Interviewer: The target is an HMA2 domain-containing protein from Treponema.

Target sequence: MVVSSFFPGRIRLRSLLLQDADICAALKTALEQQPAVHKVEYSTHTGSILIEYEIDKLPIKKLHALKDELAELKLLCDAYSEKQKPVVLKKIRSFAAQLSAACE

Starting minibinder: SLEAKKELEKVIEKFVSKQSKIYNDPGLSQEEKDEEAEKLNKEFVADTQKVRKKYGLTNDDLYDILYSIADDNPEKYGFLYPFVLLNYVLLN

Predicted complex (target, then binder):
């Protein structure tokens, strides 16, 4: 997974796994649950996802508490195969749930 | 150190200036802007690594300083929060 572009409040990521519509939909759902995120668009054609967000609303402490979980998700995405799709989908949903709950 | 932080602020200001020129260039398509931003992103990472090495810092030291810069002025430097997170993840 590669950061294609990075601007204040706007990130575009590229990856081969983003050519799968179910993966993209799961990421969009997970990201849109976050108060800081106000736009998520994806293209399965290019394998890209665009995220627009409000910097002031980013849950930085929660994100740092989950850095190991995010690194594990990245490793699964980098080694992605069709047979691992259910595992990847579960991990995306698990990360979203943990991000919402990591206030402790 | 204070001197490493000052050098990193200069690197960040150069990045922000170049980024603004790309974003506001009416002669570039969105695809062309993404390509130029990718090159600029790599240049920024390389420049921060040069400062890290110059002052004998670990990557964690570098990231702590970058967060400190963001904490000092979140309106101007808040973009560093997701940048540091993504680069930490990508280095793994």
């Amino acid at each position: 997974m590669v950061v294609s572009s990075f601007f204040p409040g706007r990130i575009r990521l590229r990856s081969l796994l983003l050519q799968d519509a179910d993966i993209c939909a799961a990421l969009k759902t997970a990201l849109e649950q976050q108060p800081a995120v106000h736009k998520v668009e994806y293209s399965t054609h290019t394998g890209s996802i665009l995220i627009e967000y409000e910097i002031d609303k980013l849950p930085i402490k929660k994100l740092h508490a989950l850095k190991d979980e995010l690194a594990e998700l990245k490793l699964l995405c980098d080694a992605y195969s069709e047979k691992q799709k259910p595992v990847v989908l579960k991990k995306i949903r698990s990360f979203a749930a943990q991000l919402s709950a990591a206030c402790e | 150190s204070l001197e490493a932080k000052k050098e990193l602020e200069k690197v960040i200001e150069k990045f922000v200036s170049k980024q603004s020129k790309i974003y506001n260039d009416p002669g570039l398509s969105q695809e062309e802007k993404d390509e130029e931003a990718e090159k600029l992103n790599k240049e920024f990472v390389a420049d921060t690594q040069k400062v890290r090495k110059k002052y004998g810092l670990t990557n964690d030291d570098l990231y702590d300083i970058l967060y400190s810069i963001a904490d000092d002025n979140p309106e101007k430097y808040g973009f560093l929060y997701p940048f540091v997170l993504l680069n930490y993840v990508l280095l793994n």

Every structure and binding outcome here is a computational prediction, not a measurement. The first round changes the binder by Q19D. What happens?

Designer: The calculation has no real preference, so the starting design stays. In the binder's first helix, Q19 hydrogen-bonds to the backbone of target F6 and rests against F7 and P8. The shorter aspartate keeps only the F7 contact, which suggests that the hydrogen bond is dispensable here.

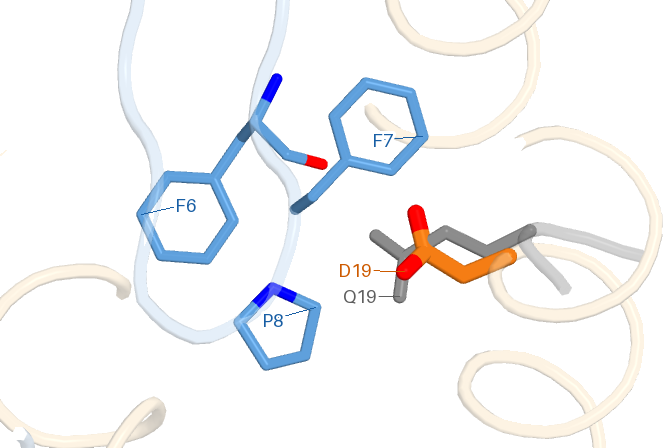
Q19D is shown with the old side chain in gray, the new one in orange, and target F6, F7 and P8 in blue. The close-ups each come from a single predicted structure, whose polar contacts are dashed; the discussion ignores those that don't recur across predictions.

Interviewer: What about Y23R, one turn along that helix?

Designer: It is about as likely to bind, by the model, and is not kept. The tyrosine lies against target F7, whereas arginine only grazes F7 and P8. An aromatic ring seems optional at this position.

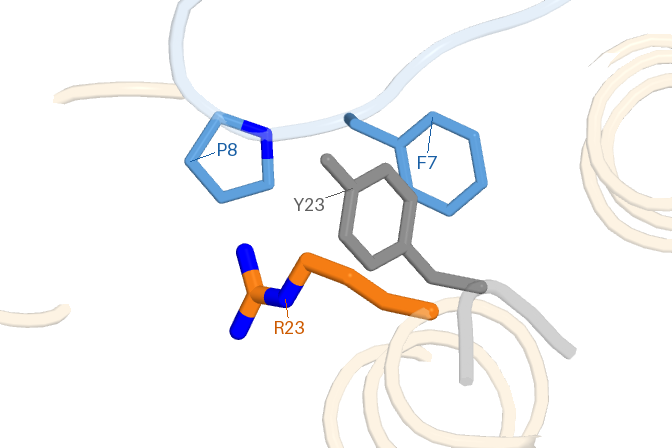
Y23R is shown beside target F7 and P8.

Interviewer: How does V89E fare in the fourth helix?

Designer: It is neither favored nor disfavored, so valine stays. Valine touches target L70, A71 and K74, while glutamate forms a salt bridge with target K67 instead, and binder N87 gains contact with target V3. These gains may offset the lost packing.

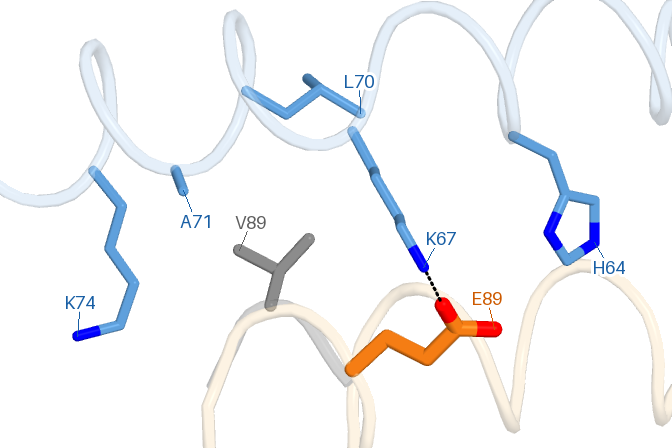
V89E is shown with target H64, K67, L70, A71 and K74.

Interviewer: And I22G+L85G, in the first and fourth helices?

Designer: The pair is disfavored by the calculation and dropped. Binder I22 sits against target F7, and binder L85 against target L63 and L70. With the glycines, the model cannot place the binder reliably. Glycine removes hydrophobic surface and tends to loosen helices, but either change could be responsible.

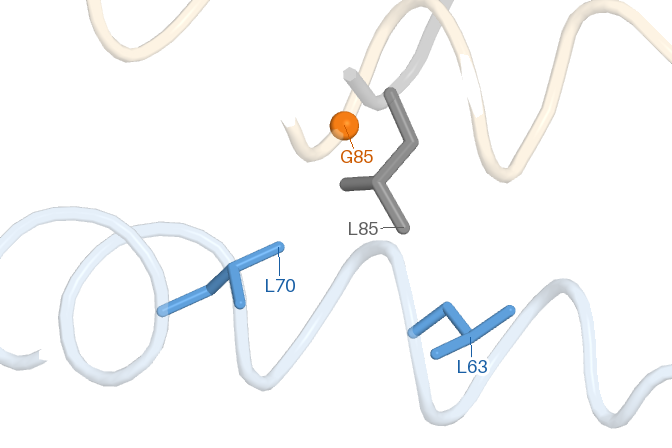
L85G is shown with target L63 and L70.

Interviewer: What does D34K do in the second helix?

Designer: It makes the design less likely to bind, by the model. The aspartate touches target S5 and forms a salt bridge with target R12. Lysine gives no dependable complex, plausibly because it brings a positive charge up to that arginine. Aspartate stays.

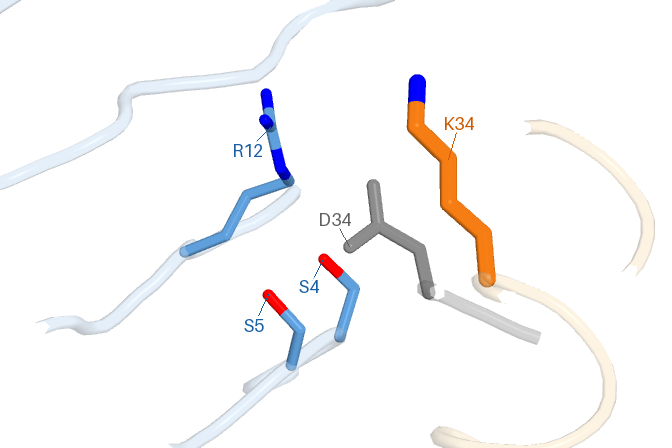
D34K is shown near target S4, S5 and R12.

Interviewer: What about L90Q, toward the end of the fourth helix?

Designer: It is strongly favored by the calculation and becomes the best design so far. Leucine lies against target K74, while glutamine only brushes target A71. Elsewhere, binder Y63 in the third helix gains a hydrogen bond to target H64 and settles against H64 and K67. A polar residue at 90 may let the binder seat differently, since its own contacts hardly explain the gain.

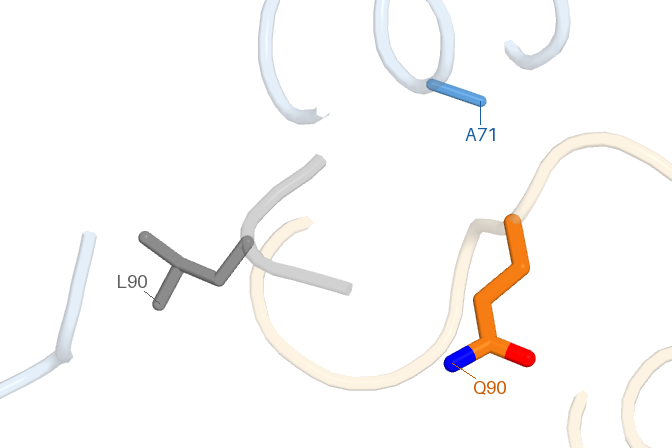
L90Q is shown near target A71, with the old binder laid onto the new pose.

Interviewer: With that carried forward, how does A37R+Y63F do?

Designer: By the model, it is far less likely to bind, and both changes are dropped. In the second helix, the small A37 fits against target S5 and F7; arginine instead meets target S4 and hydrogen-bonds to its backbone. Binder F63 still touches target H64 but loses the hydrogen bond and the K67 contact. The binder shifts, so that its Q19 and I22 leave target F7 and Q19 loses its bond to target F6. Crowding at 37, the missing hydroxyl at 63, or both could be the cause.

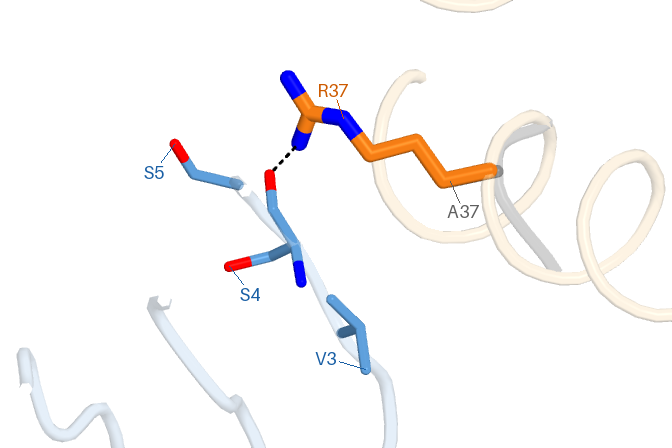
A37R is shown with target V3, S4 and S5, with the old binder laid onto the new pose.

Interviewer: And L91Y, in the fourth helix?

Designer: The calculation strongly disfavors it, so leucine stays. Leucine contacts target A71 and E72, but tyrosine finds no lasting partner. Binder Y63 also lets go of target H64 and K67, while binder Y67 takes over the hydrogen bond to H64. The larger ring may disturb how the binder sits along this target helix.

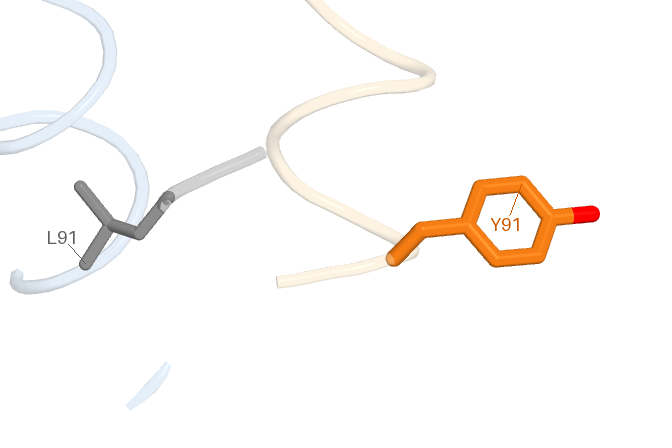
L91Y is shown with the old binder laid onto the new pose and no target residue close enough to draw.

Interviewer: What comes of N41E+L86M?

Designer: That design is much less likely to bind, by the model, and is set aside. N41, in the binder's second helix, skims the target strand from V3 to F6. L86, in the fourth, nestles against target V3 and I11 and has a backbone hydrogen bond with target K74. The variant has no reliable placement. A charge beside the strand or a more flexible side chain at 86 might fit poorly, but this round cannot separate them.

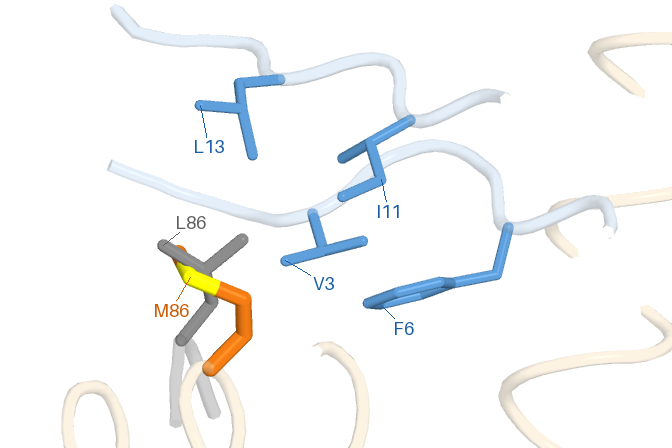
L86M is shown among target V3, F6, I11 and L13.

Interviewer: Back at position 34, what about D34S?

Designer: It is heavily disfavored by the calculation and not kept. In the best design so far, the aspartate hydrogen-bonds to target S5 and pairs with target R12. Serine leaves the complex uncertain. Since both a neutral and a positive replacement lose ground, the negative charge itself probably matters.

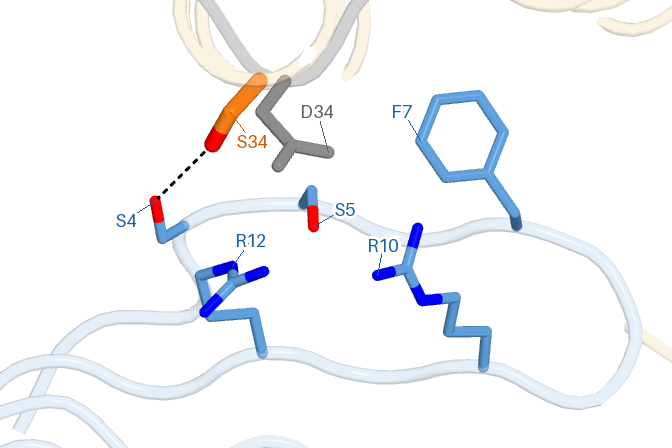
D34S is shown with target S4, S5, F7, R10 and R12.

Interviewer: How does P82Y fare, early in the fourth helix?

Designer: Binding becomes far less likely, by the model, so proline stays. Proline tucks against target I11, Y53 and L58. Tyrosine meets target F6, L58 and I60 instead, and binder Y63 loses its hold on target H64 and K67. The site seems to suit a compact residue, and proline may also shape the helix.

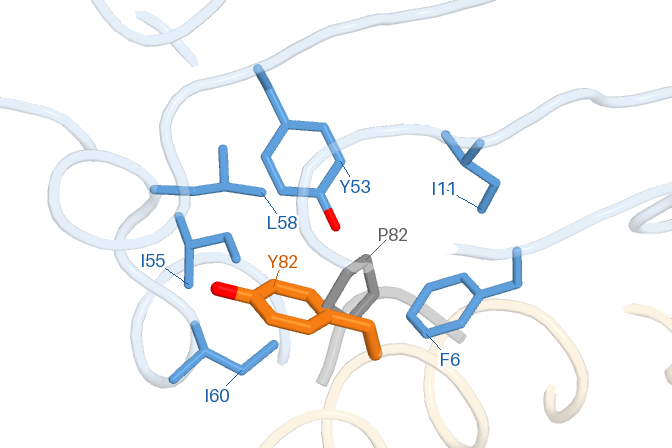
P82Y is shown among target F6, I11, Y53, I55, L58 and I60.

Interviewer: What happens with A37I+F83M?

Designer: The pair is strongly disfavored by the calculation and discarded. Binder A37 lies against target S5 and F7, and binder F83, in the fourth helix, covers target V3 and F6. No trustworthy arrangement emerges afterward. Branched isoleucine may crowd the strand, or methionine may poorly replace the flat ring; neither change is tested alone.

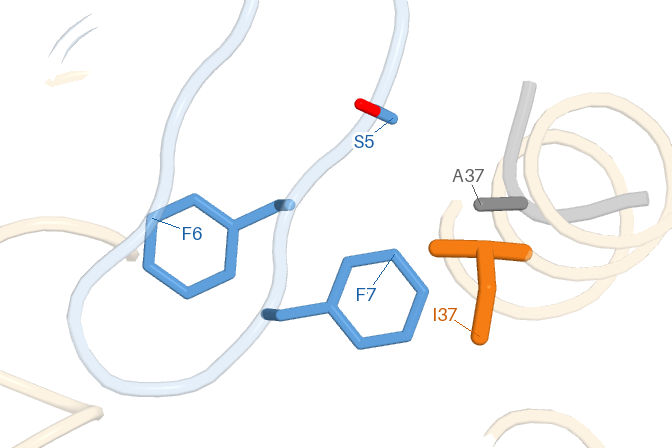
A37I is shown beside target S5, F6 and F7.

Interviewer: And N87P?

Designer: By the model, it is much less likely to bind, and it is dropped. The asparagine makes only glancing contact with target V3 and K74, yet with proline the binder has no convincing placement. Proline lacks the backbone hydrogen that a helix needs internally, so it probably distorts the fourth helix.

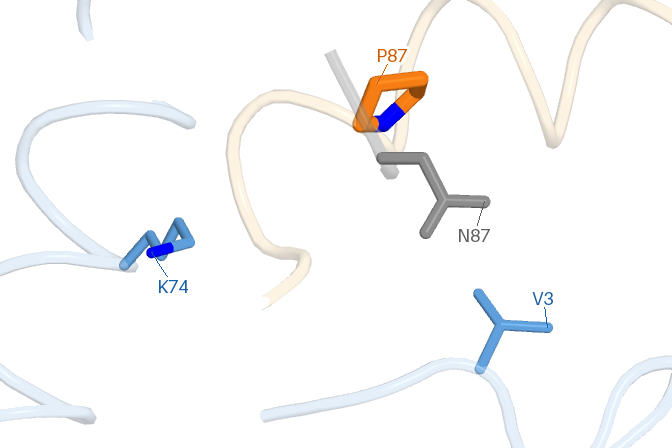
N87P is shown with target V3 and K74.

Interviewer: What does F79Y do in the same helix?

Designer: It is favored by the calculation and joins L90Q in the best design so far. Both rings rest against target F6, P8 and I55. Binder V89 gains a backbone hydrogen bond with target K74, while binder Y67 loses contact with target I60. The added hydroxyl has no evident partner, so the local contacts do not explain the improvement.

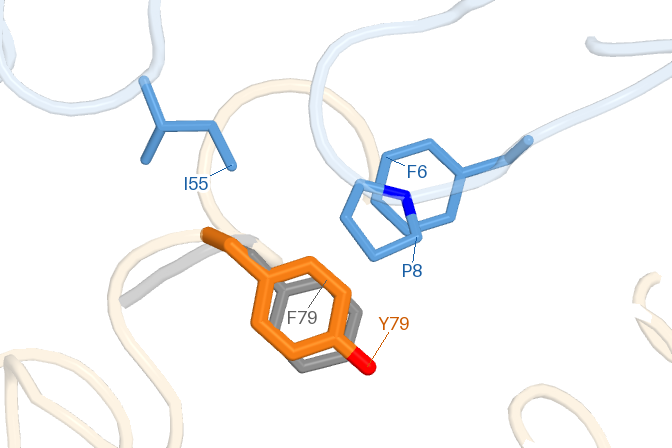
F79Y is shown with target F6, P8 and I55.

Interviewer: How about Y23V, in the first helix?

Designer: The calculation rates it about level, and tyrosine stays. Valine preserves the contact with target F7, and binder D64 gains a salt bridge with target K67, to no clear advantage. Together with Y23R, this suggests a tolerant position.

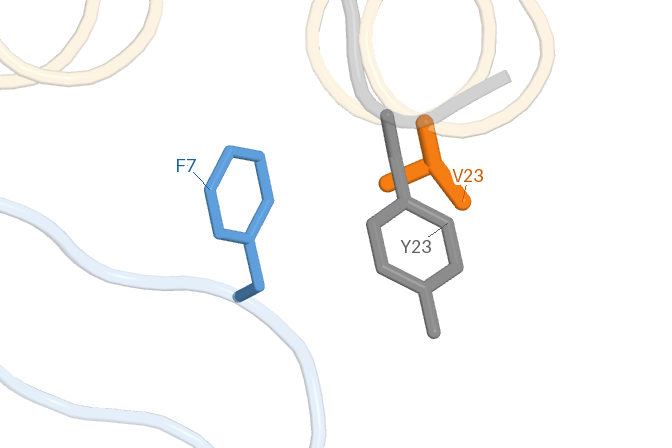
Y23V is shown beside target F7.

Interviewer: What comes of N87V+N92Q?

Designer: This design is more likely to bind, by the model, and becomes the best design so far. Valine at 87 still grazes target V3, though no longer K74. At the binder's tail, N92 has no stable partner, while the longer glutamine reaches target A71. Target K67 gains a salt bridge with binder D60 and contact with binder Y88, as binder V89 trades it for target M1. Binder L86 and V89 lose their backbone hydrogen bonds with target K74. The new contacts may outweigh those losses, but neither change can take the credit alone.

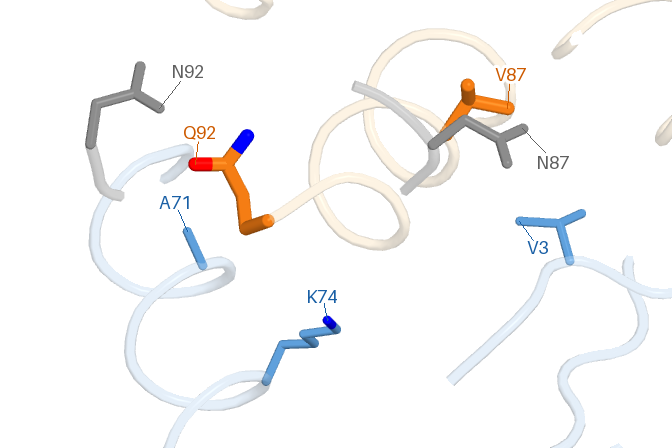
N87V+N92Q is shown with target V3, A71 and K74.

Interviewer: And I22F, in the first helix?

Designer: It is neither favored nor disfavored, so isoleucine stays. Either side chain lies against target F7, although with phenylalanine binder Q19 loses its own contact there. The extra hydrophobic bulk appears to add little.

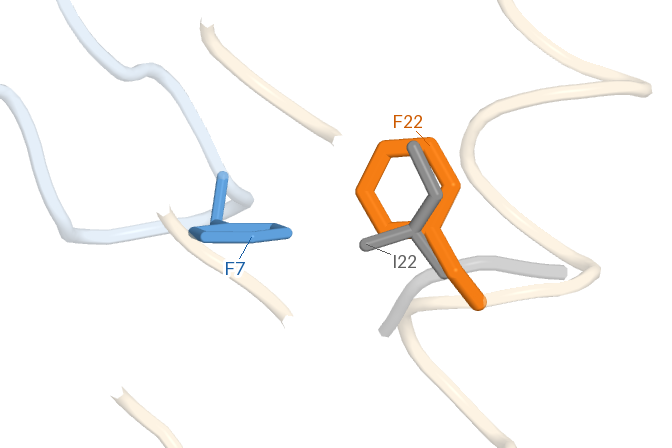
I22F is shown beside target F7.

Interviewer: What does E38D do in the second helix?

Designer: Binding is about equally likely, by the model, and glutamate is retained. Both residues touch target S4 and form a backbone-to-backbone hydrogen bond with it. That bond does not use the side chain, which may be why shortening it matters little.

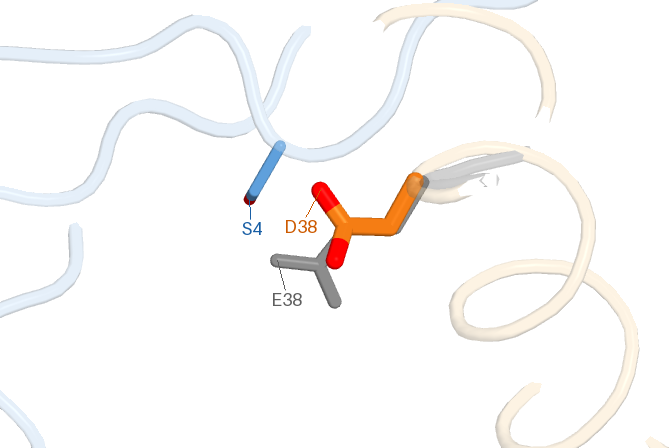
E38D is shown with target S4.

Interviewer: Which design ranks best overall?

Designer: The one carrying F79Y+N87V+L90Q+N92Q, which the calculation strongly favors over the start, with a confidently predicted interface.

Its sequence is: SLEAKKELEKVIEKFVSKQSKIYNDPGLSQEEKDEEAEKLNKEFVADTQKVRKKYGLTNDDLYDILYSIADDNPEKYGYLYPFVLLVYVQLQ

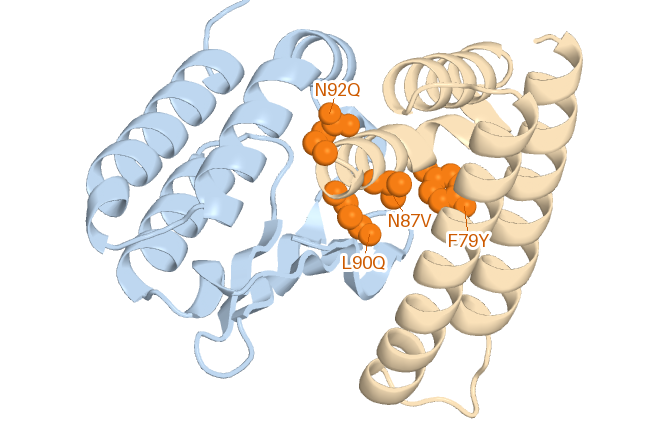
The whole final complex is shown with the target in pale blue, the binder in pale orange, and side chains that differ from the start as orange spheres.

Interviewer: So what does this target want from a binder?

Designer: The predictions favor an acidic residue at binder position 34, where aspartate ends up pairing with target R10 and R12 and hydrogen-bonding to S5. They also favor an intact fourth helix with a hydrophobic face: tyrosine at 79 against target F6, P8 and I55, and compact proline at 82 against target Y53 and L58. Binder F83, L85 and L86 extend that face, though they, like the small A37, are changed only in pairs.

Near the binder's end, the predictions favor polar glutamine at 90, which in the final complex touches target M1 and V2 and hydrogen-bonds to the V3 backbone. They prefer leucine to tyrosine at 91, and favor V87 together with Q92. Contact between binder Y63 and target H64 and K67 accompanies the better designs, while binder positions 19, 22, 23, 38 and 89 tolerate the single changes tried.

The things to avoid, by the model, are removing or reversing the charge at 34, a bulky ring at 82 or 91, and proline at 87. With less certainty, the same goes for larger residues at 37 and glycine in place of the hydrophobic side chains at 22 and 85.